The target here is EIIA of the mannose PTS from Pediococcus, possibly just one domain of the full protein. It belongs to a bacterial system that imports sugars while phosphorylating them.

Target sequence: MIAYIVASHGEFSESILEASWELFGKQEKVVSVTLKPEEDPKDLLADYQTALKKFDENDQVIFLVDLFGGTPFNVAAQIVVKHSEQMALVAGLNLAMLGEAYVVRDQPLTDAVFRLEQSAKSAVRHLQVPDEVKGDD

The starting design is a minibinder of 68 residues, built from three helices.

Starting design: SLAEIILAFLEILLESDDEELREIAEELIEEIEEADEEGDEEEVERIFDEGFEEFLNRQAEYERRHFQ

Backbone model:
Amino acid sequence: MIAYIVASHGEFSESILEASWELFGKQEKVVSVTLKPEEDPKDLLADYQTALKKFDENDQVIFLVDLFGGTPFNVAAQIVVKHSEQMALVAGLNLAMLGEAYVVRDQPLTDAVFRLEQSAKSAVRHLQVPDEVKGDD
Amino acid sequence: SLAEIILAFLEILLESDDEELREIAEELIEEIEEADEEGDEEEVERIFDEGFEEFLNRQAEYERRHFQ
């Protein structure tokens, strides 16, 4: 089963997780972790390790983080690179990614990651509004 | 291999906007490539574990200044 650590700078991870429960229902084996401005990477690493202890030993884990290359991403990468067959790391967290996370939990890890990326990217769209009168420009 | 995975990750760090962060990543890549060529996986892991901490601390400090 795929478990999730949802992590962010500040409280975004907590808030988006709460929003996901309102939309998709309560989900087990999903833990939020926050990085407060005054916390060091070692504090975050310890919080990730505490979150991992809440899962079963045979669970696969995907870290869902706010920013590619940010501190939540880089600290998670330290863990994931050493457990690459059991763990994955995806950045660009949004609500669509999290909603997809809840429906791919029985998929192979690589398939789940692909779907998470595609769902998140597909949700970022501009409402196309045509010019009031074509040819004005 | 562990070295291939770590190097793939470190190459991502070369995209950083900060020159010093890029320099830290470049040095780590070079050291890990040398250890990997010698087949010394313990040294690859040691270099990553010890050398990446500097990158993490500098990145976190940069974020703290710009998070406010």
């Amino acid at each position: 089963m795929i478990a999730y650590i949802v992590a962010s700078h500040g409280e975004f991870s907590e808030s988006i997780l709460e929003a996901s429960w309102e939309l998709f229902g309560k989900q087990e084996k999903v833990v939020s972790v926050t990085l407060k401005p005054e916390e060091d990477p070692k504090d975050l690493l310890a919080d990730y390790q505490t979150a991992l202890k809440k899962f079963d030993e045979n669970d696969q884990v995907i870290f869902l983080v706010d920013l590619f290359g940010g501190t939540p991403f880089n600290v998670a990468a330290q863990i994931v690179v050493k457990h690459s067959e059991q763990m994955a790391l995806v950045a660009g967290l949004n609500l669509a990614m999290l909603g997809e996370a809840y429906v791919v939990r029985d998929q192979p890890l690589t398939d789940a990651v692909f779907r998470l990326e595609q769902s998140a990217k597909s949700a970022v769209r501009h409402l196309q509004v045509p010019d009031e009168v074509k040819g004005d420009d | 291999s562990l070295a291939e995975i770590i190097l793939a990750f470190l190459e991502i760090l070369l995209e950083s906007d900060d020159e010093e962060l890029r320099e830290i990543a470049e040095e780590l890549i070079e050291e890990i490539e040398e250890a990997d060529e010698e087949g010394d996986e313990e040294e690859v892991e040691r270099i990553f574990d010890e050398g990446f901490e500097e990158f993490l601390n500098r990145q976190a400090e940069y974020e703290r200044r710009h998070f406010q």

Helices 1 and 3 of the binder face the target, while helix 2 stays behind them. From helix 1, I5 and I6 rest against the target's V81, F9 sits among F73, N74 and A77, and I12 meets F68. Helix 3 brings a mix of greasy and charged residues. F48, F52 and L56 cover a helical surface that includes N74, Q78 and V81. E45 and D49 form salt bridges with K82, and E53 does the same with K42. Near the end of the helix, E63 reaches H9 on a strand, along with G70 and T71.

Everything below, structures and outcomes alike, is computed; nothing has been measured in a lab. Each variant is compared with the baseline, meaning the best design so far, which at first is the starting design.

## F48 on helix 3

Q: Should I prioritize F to M at position 48, facing the target's Q78 and V81, when choosing which binders to make?

A: No particular reason; predicted binding is about unchanged, and the baseline keeps F48. Methionine still touches Q78 and V81, and its backbone gains a modelled hydrogen bond to Q78. Both side chains are large and hydrophobic, which probably explains why the swap is tolerated.

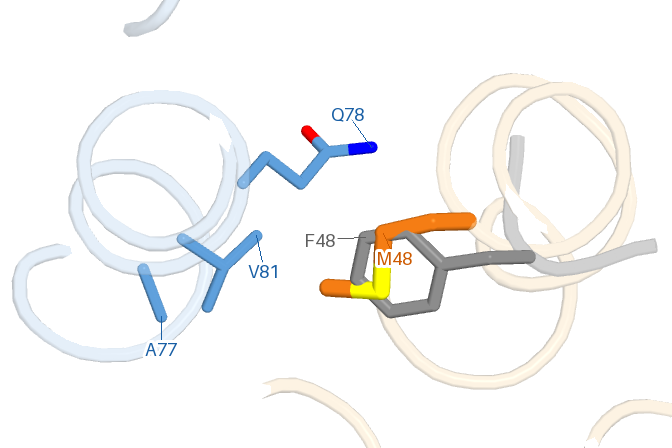
F to M at position 48, near target residues A77, Q78 and V81, with the old side chain in gray, the new one in orange and the target's residues in blue. The close-ups each come from a single predicted structure, whose polar contacts are dashed; some don't hold up in repeat predictions, and the text doesn't count them.

## E63 and F67, late in helix 3

Q: Does binding survive E to Y at position 63 together with F to Y at position 67 intact?

A: No, it is predicted to weaken drastically, so neither change is kept. In the baseline, E63 hydrogen-bonds to H9 and T71, including the backbone of T71, while F67 has no steady contact with the target. The model offers no trustworthy placement for this variant, so there are no new contacts to compare. Losing the negative charge at 63 may matter, but the two changes are not separated here.

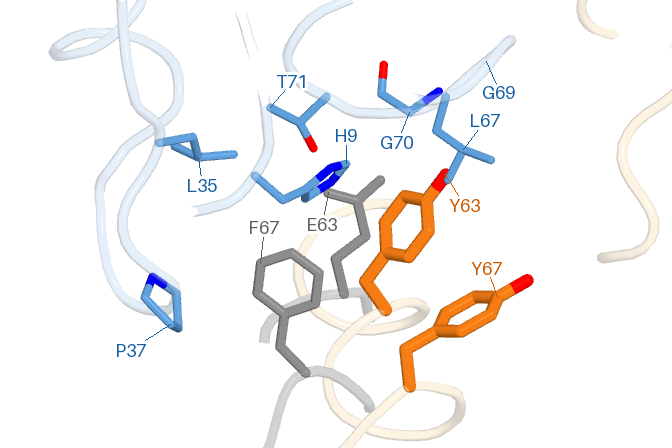
E to Y at position 63 and F to Y at position 67, near target residues H9, L35, P37, L67, G69, G70 and T71.

## D49 and E63, both acidic

Q: What's the verdict on D to E at position 49 combined with E to N at position 63?

A: Unfavourable, with far weaker predicted binding; the baseline stands. D49 starts out in a salt bridge with the target's K82, and E63 holds H9 and T71. Again the model settles on no reliable pose. Glutamate keeps the charge at 49, whereas asparagine is polar but neutral at 63. That makes the change at 63 a reasonable suspect, though the pair cannot prove it.

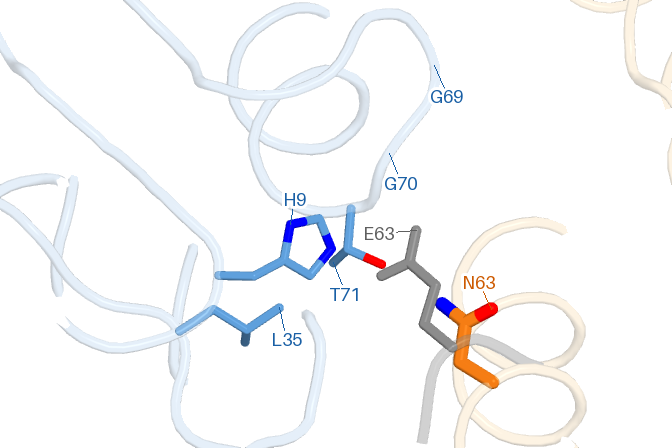
E to N at position 63, near target residues H9, L35, G69, G70 and T71.

## F9 on helix 1

Q: Can F to Y at position 9, in the patch around F73, N74 and A77, be regarded as beneficial for engagement of the target?

A: Yes, it is predicted to be beneficial, and Y9 joins the baseline. The tyrosine gains a hydrogen bond to N74, stays against N74 and A77, and picks up V81 while letting go of F73. Tyrosine keeps the aromatic ring and adds a hydroxyl, which likely suits a spot where greasy residues sit beside a polar asparagine.

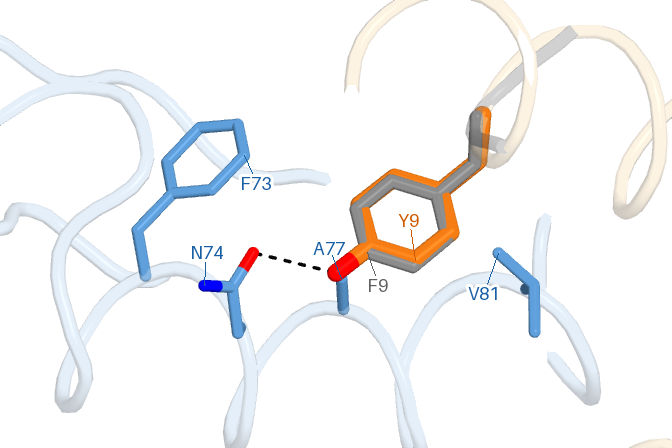
F to Y at position 9, near target residues F73, N74, A77 and V81.

## Q59, beside the glycine loop

Q: Does Q to N at position 59, close to the target's G69, G70, T71 and N74, make this binder stickier to the target?

A: No, it is predicted to be about equally sticky, so Q59 stays. The glutamine only grazes those four residues, and the shorter asparagine does the same. Elsewhere, E53 shows a salt bridge with K42, without a visible gain in the prediction. Both side chains are polar amides, so a small effect is unsurprising.

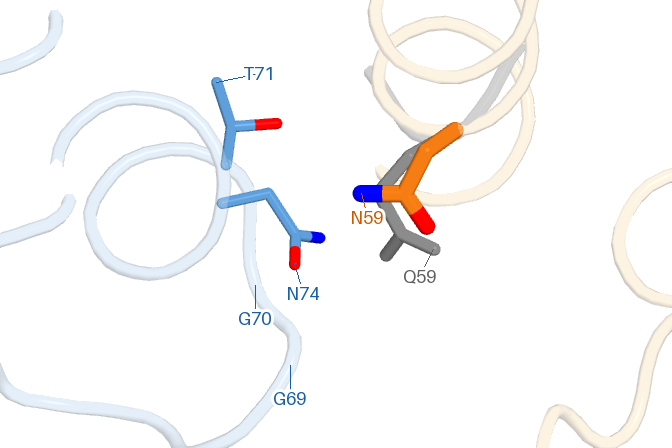
Q to N at position 59, near target residues G69, G70, T71 and N74.

## Q59 again, with a greasy side chain

Q: Should I prioritize Q to L at position 59 when choosing which binders to make?

A: No particular reason; predicted binding is about the same, and the baseline is unchanged. Leucine settles more firmly against G70, T71 and N74 than glutamine does. It is also hydrophobic in a partly polar neighbourhood, so the extra contact may be offset by a poorer match.

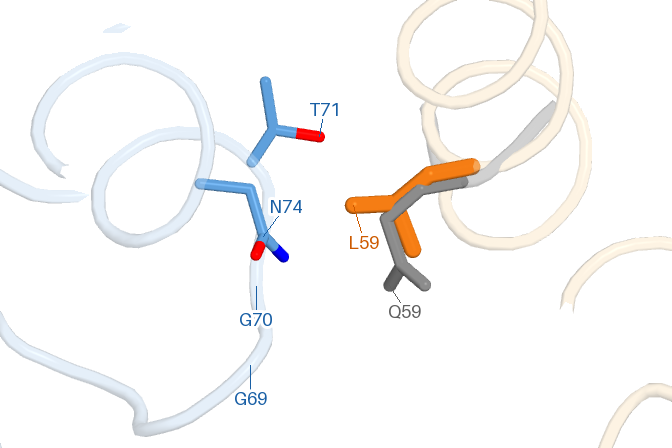
Q to L at position 59, near target residues G69, G70, T71 and N74.

## E53 and E63, one face of helix 3

Q: Does binding survive E to L at position 53 and E to I at position 63 intact?

A: No, the model expects it to weaken severely, and both glutamates remain. In the current baseline, E53 is only loosely near the target's K42, while E63 keeps its hydrogen bonds to H9 and T71. The variant has no dependable pose. Two negative charges give way to hydrophobic side chains that cannot replace those polar contacts, which probably hurts, but the split between the two positions is unknown.

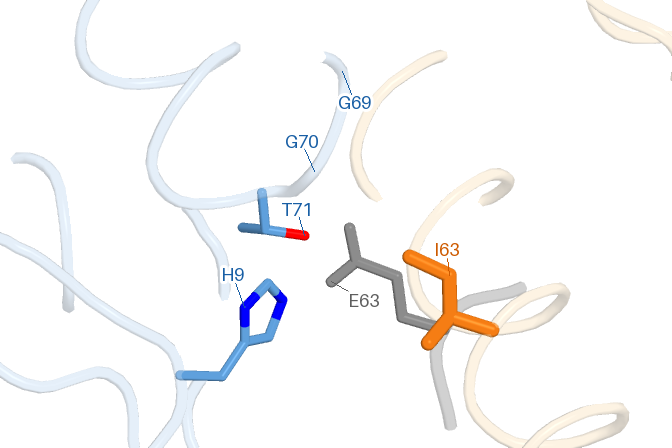
E to I at position 63, near target residues H9, G69, G70 and T71.

## F52, mid-helix 3

Q: What's the verdict on F to M at position 52, which lies against N74 and Q78?

A: Favourable: predicted binding improves, and M52 enters the baseline beside Y9. Methionine keeps Q78 but gives up N74. Around it, L56 reaches Q78, F48 reaches K82, and Q59 hydrogen-bonds to the backbone of G69. There are losses too: I6 leaves V81, and E63 packs less closely against G70 and T71. Perhaps the slimmer, non-aromatic side chain lets its neighbours settle better, but the mixed contacts don't settle the matter.

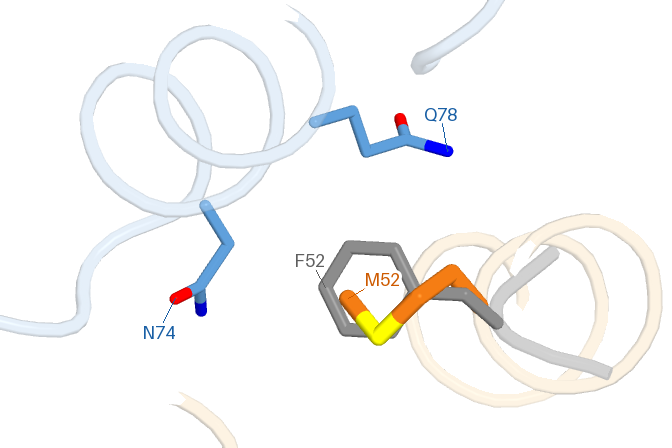
F to M at position 52, near target residues N74 and Q78.

## I5, near the start of helix 1

Q: Can I to T at position 5, which rests on V81, be regarded as beneficial for engagement of the target?

A: No, it is predicted to be inconsequential, and I5 stays. Threonine still touches V81, while L2 gains contact with K82 and I6 returns to V81. Those neighbouring contacts may make up for the smaller, more polar side chain.

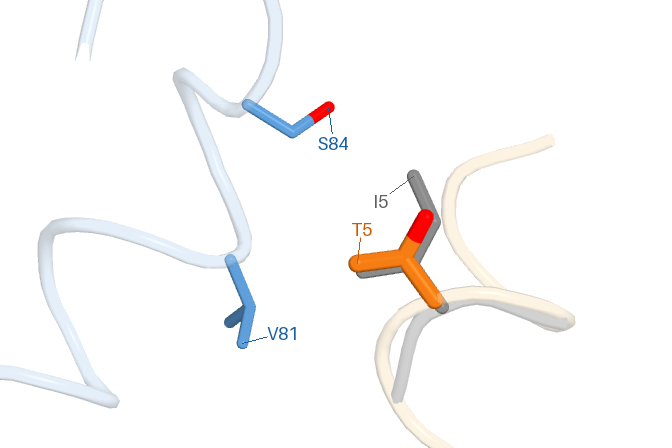
I to T at position 5, near target residues V81 and S84.

## L13 and D49, on two helices

Q: Does L to H at position 13 with D to W at position 49 make this binder stickier to the target?

A: No, it is predicted to be far less sticky, so neither change is adopted. H13 actually gains contacts, touching G69 and hydrogen-bonding to N74 where L13 was merely nearby. W49 lies against Q78 and K82, but the salt bridge from D49 to K82 is gone. M52 also loses Q78, and F48 loses K82. Trading a negative charge for a bulky neutral ring beside a lysine is a plausible cause, though L13H could contribute.

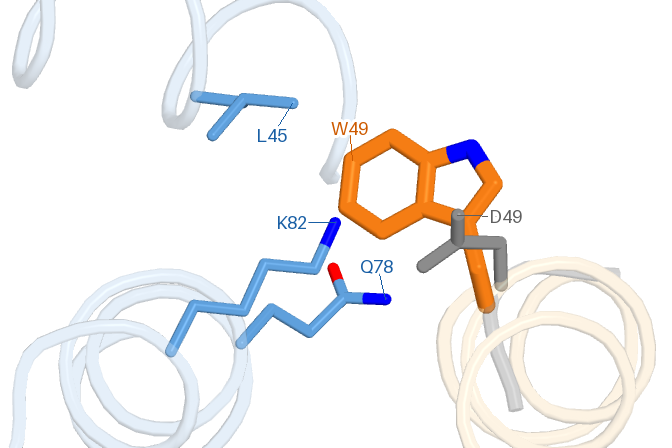
D to W at position 49, near target residues L45, Q78 and K82.

## N57 at the edge

Q: Should I prioritize N to S at position 57, on helix 3 near P41, when choosing which binders to make?

A: No particular reason; predicted binding is about unchanged, and N57 is retained. Both side chains only brush P41. I6 regains V81 and E63 regains T71, yet the overall prediction hardly moves. Swapping one small polar residue for another at the margin likely asks little of the interface.

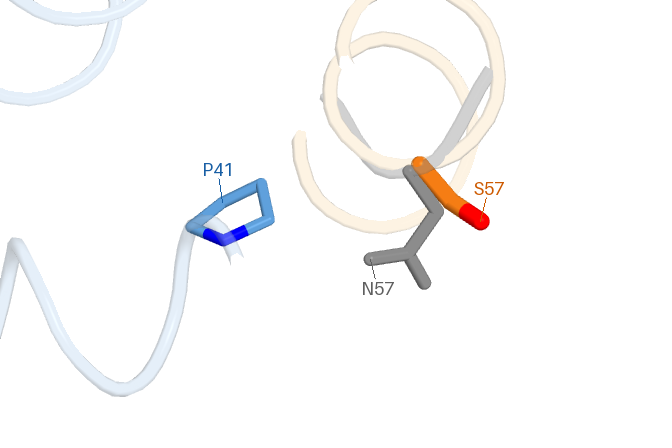
N to S at position 57, near target residue P41.

## I12 and Q59, around the F68 and G69 loop

Q: Does binding survive I to T at position 12 together with Q to N at position 59 intact?

A: Yes, and it is predicted to improve; T12 and N59 both join the baseline. T12 still touches F68, as I12 did. N59 keeps the hydrogen bond to the backbone of G69 but drops the one Q59 made to N74. Meanwhile I5 reaches S84, I6 reaches V81 and E63 reaches G70, while F48 loses K82. Q59N made no real difference in an earlier baseline, but I12T is never tried alone, so the gain belongs to the pair. The contacts don't say more.

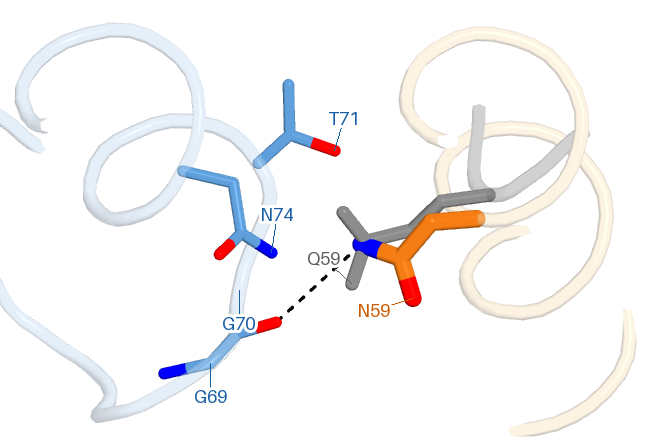
Q to N at position 59, near target residues G69, G70, T71 and N74.

## L28 on helix 2

Q: What's the verdict on L to I at position 28, away from the target?

A: Neutral. Predicted binding is about unchanged, and L28 stays. Neither side chain has a steady contact with the target, and the two are similar in size and greasiness, so there is little reason to expect a shift.

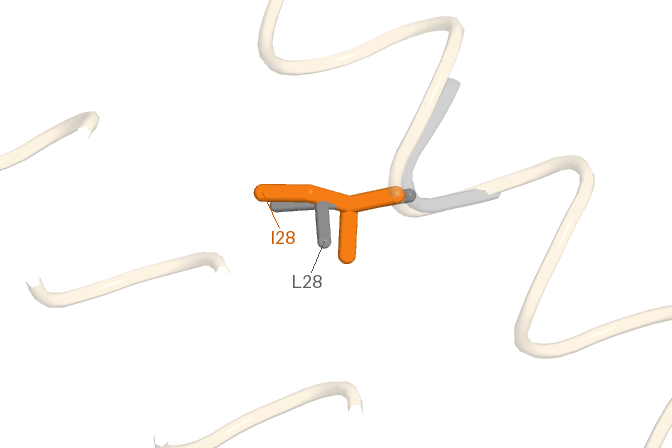
L to I at position 28, with no target residue close enough to be drawn.

## E63 on its own

Q: Can E to R at position 63 be regarded as beneficial for engagement of the target?

A: No, it is predicted to be strongly detrimental, and E63 is kept. This time nothing else changes. The glutamate's hydrogen bonds to H9 and T71 vanish, leaving the arginine only loosely near H9, L35 and T71. Reversing the charge probably spoils a site that suits an acid.

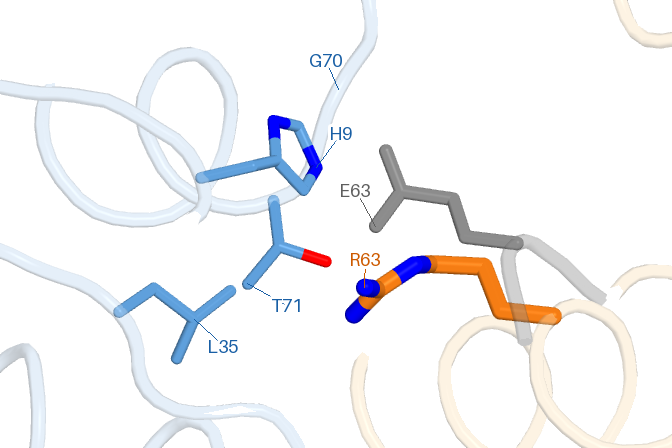
E to R at position 63, near target residues H9, L35, G70 and T71.

## I5 in the updated baseline

Q: Does I to T at position 5 make this binder stickier to the target now that I5 touches both V81 and S84?

A: No, it is predicted to be about equally sticky, and I5 remains. Threonine keeps V81 and loses S84, while L2 picks up K82. As in the earlier attempt, the contact with V81 seems to tolerate a smaller side chain.

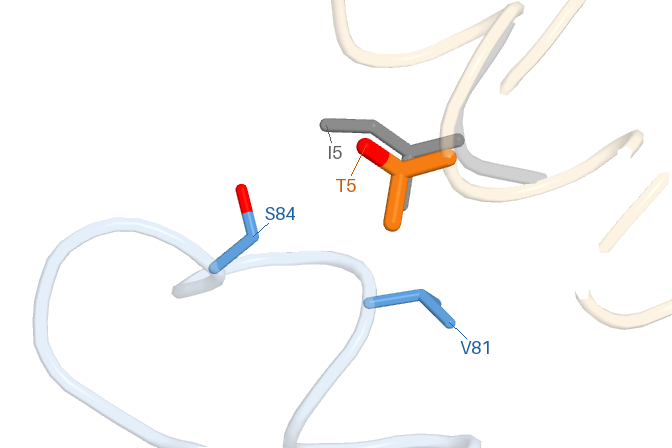
I to T at position 5 in the updated baseline, near target residues V81 and S84.

## E31 on helix 2

Q: Should I prioritize E to A at position 31 when choosing which binders to make?

A: No particular reason; predicted binding is about the same, and E31 stays. Neither residue has a steady contact with the target, so removing this charge probably costs the interface nothing directly.

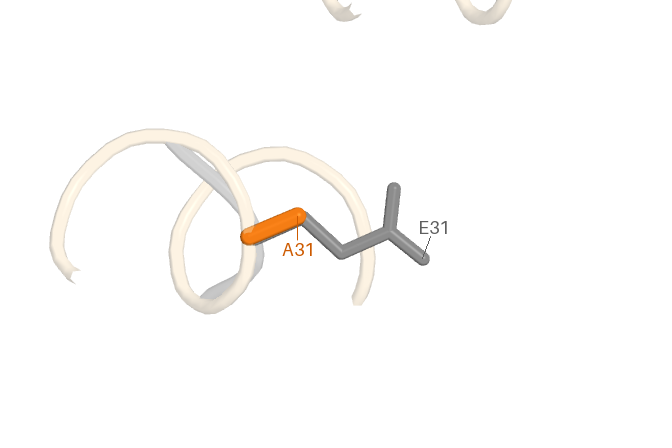
E to A at position 31, with no target residue close enough to be drawn.

## S16 and E34, off the interface

Q: Does binding survive S to A at position 16, in a loop, plus E to A at position 34, on helix 2, intact?

A: Yes, about intact as far as the model can tell, though with no gain, so the baseline keeps S16 and E34. Neither position steadily touches the target before or after, which fits the flat result.

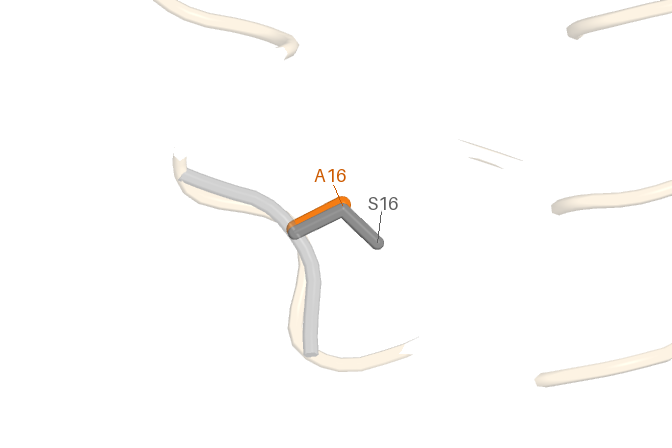
S to A at position 16, with no target residue close enough to be drawn.

## A60 against P41

Q: What's the verdict on A to V at position 60, on helix 3?

A: Neutral. Predicted binding is about unchanged, and A60 stays. Valine is larger but still hydrophobic, and it touches P41 just as alanine does. The one recorded loss is I5's contact with S84.

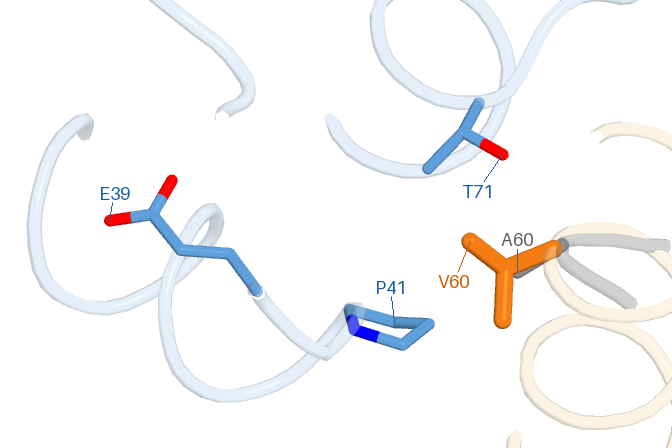
A to V at position 60, near target residues E39, P41 and T71.

## E45 and the lysine

Q: Can E to I at position 45, where the glutamate pairs with K82, be regarded as beneficial for engagement of the target?

A: No, it is predicted to be inconsequential, so E45 stays. Isoleucine cannot form the salt bridge and has no steady contact with the target. F48 moves onto K82, and D49 remains as an acidic partner for that lysine, which may cushion the loss.

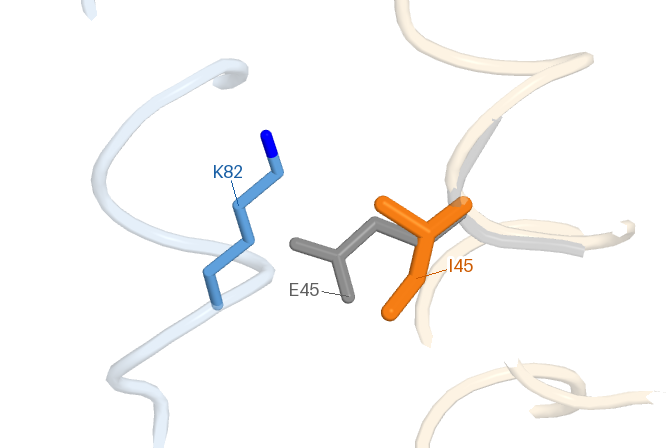
E to I at position 45, near target residue K82.

## What this target wants

The best design carries four changes from the start: F9Y, I12T, F52M and Q59N. Its predicted binding is far better than the starting design's, with a confidently modelled interface.

Final design: SLAEIILAYLETLLESDDEELREIAEELIEEIEEADEEGDEEEVERIFDEGMEEFLNRNAEYERRHFQ

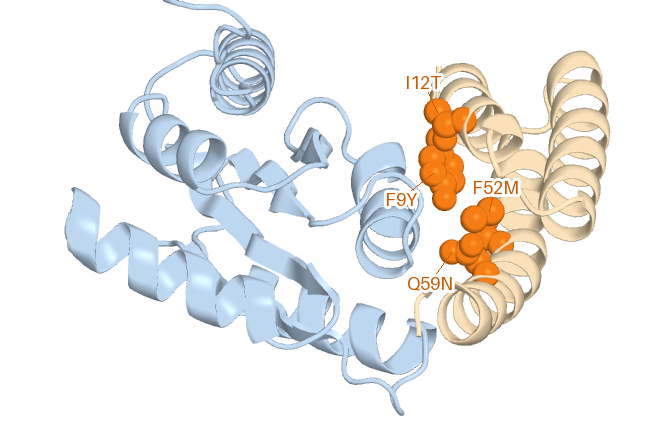
The whole final complex, with the target in pale blue, the binder in pale orange and the side chains that differ from the start as orange spheres.

The predictions favor an acid at position 63 above all. Glutamate there hydrogen-bonds to H9 and T71, and every variant replacing it, with Y, N, I or R, falls far behind. Only the arginine was tested alone, but none of the four carries a negative charge.

At position 9, they favor an aromatic ring with a hydroxyl, able to meet N74 as well as A77 and V81. At position 52, methionine against Q78 is preferred to phenylalanine. Threonine at 12 and asparagine at 59 are favored as a pair near F68 and G69; their separate shares remain open.

Keeping aspartate at 49, opposite K82, looks prudent, though both replacements there came with other changes. E45 faces the same lysine yet seems replaceable. Position 5 accepts isoleucine or threonine against V81, position 48 accepts phenylalanine or methionine, and position 60 accepts alanine or valine beside P41.

What to avoid, then, is giving up the acid at 63, or assuming that more contact means better binding: L59 and W49 both touch the target without a predicted benefit. Changes at 16, 28, 31 and 34, away from the interface, offer little in these predictions.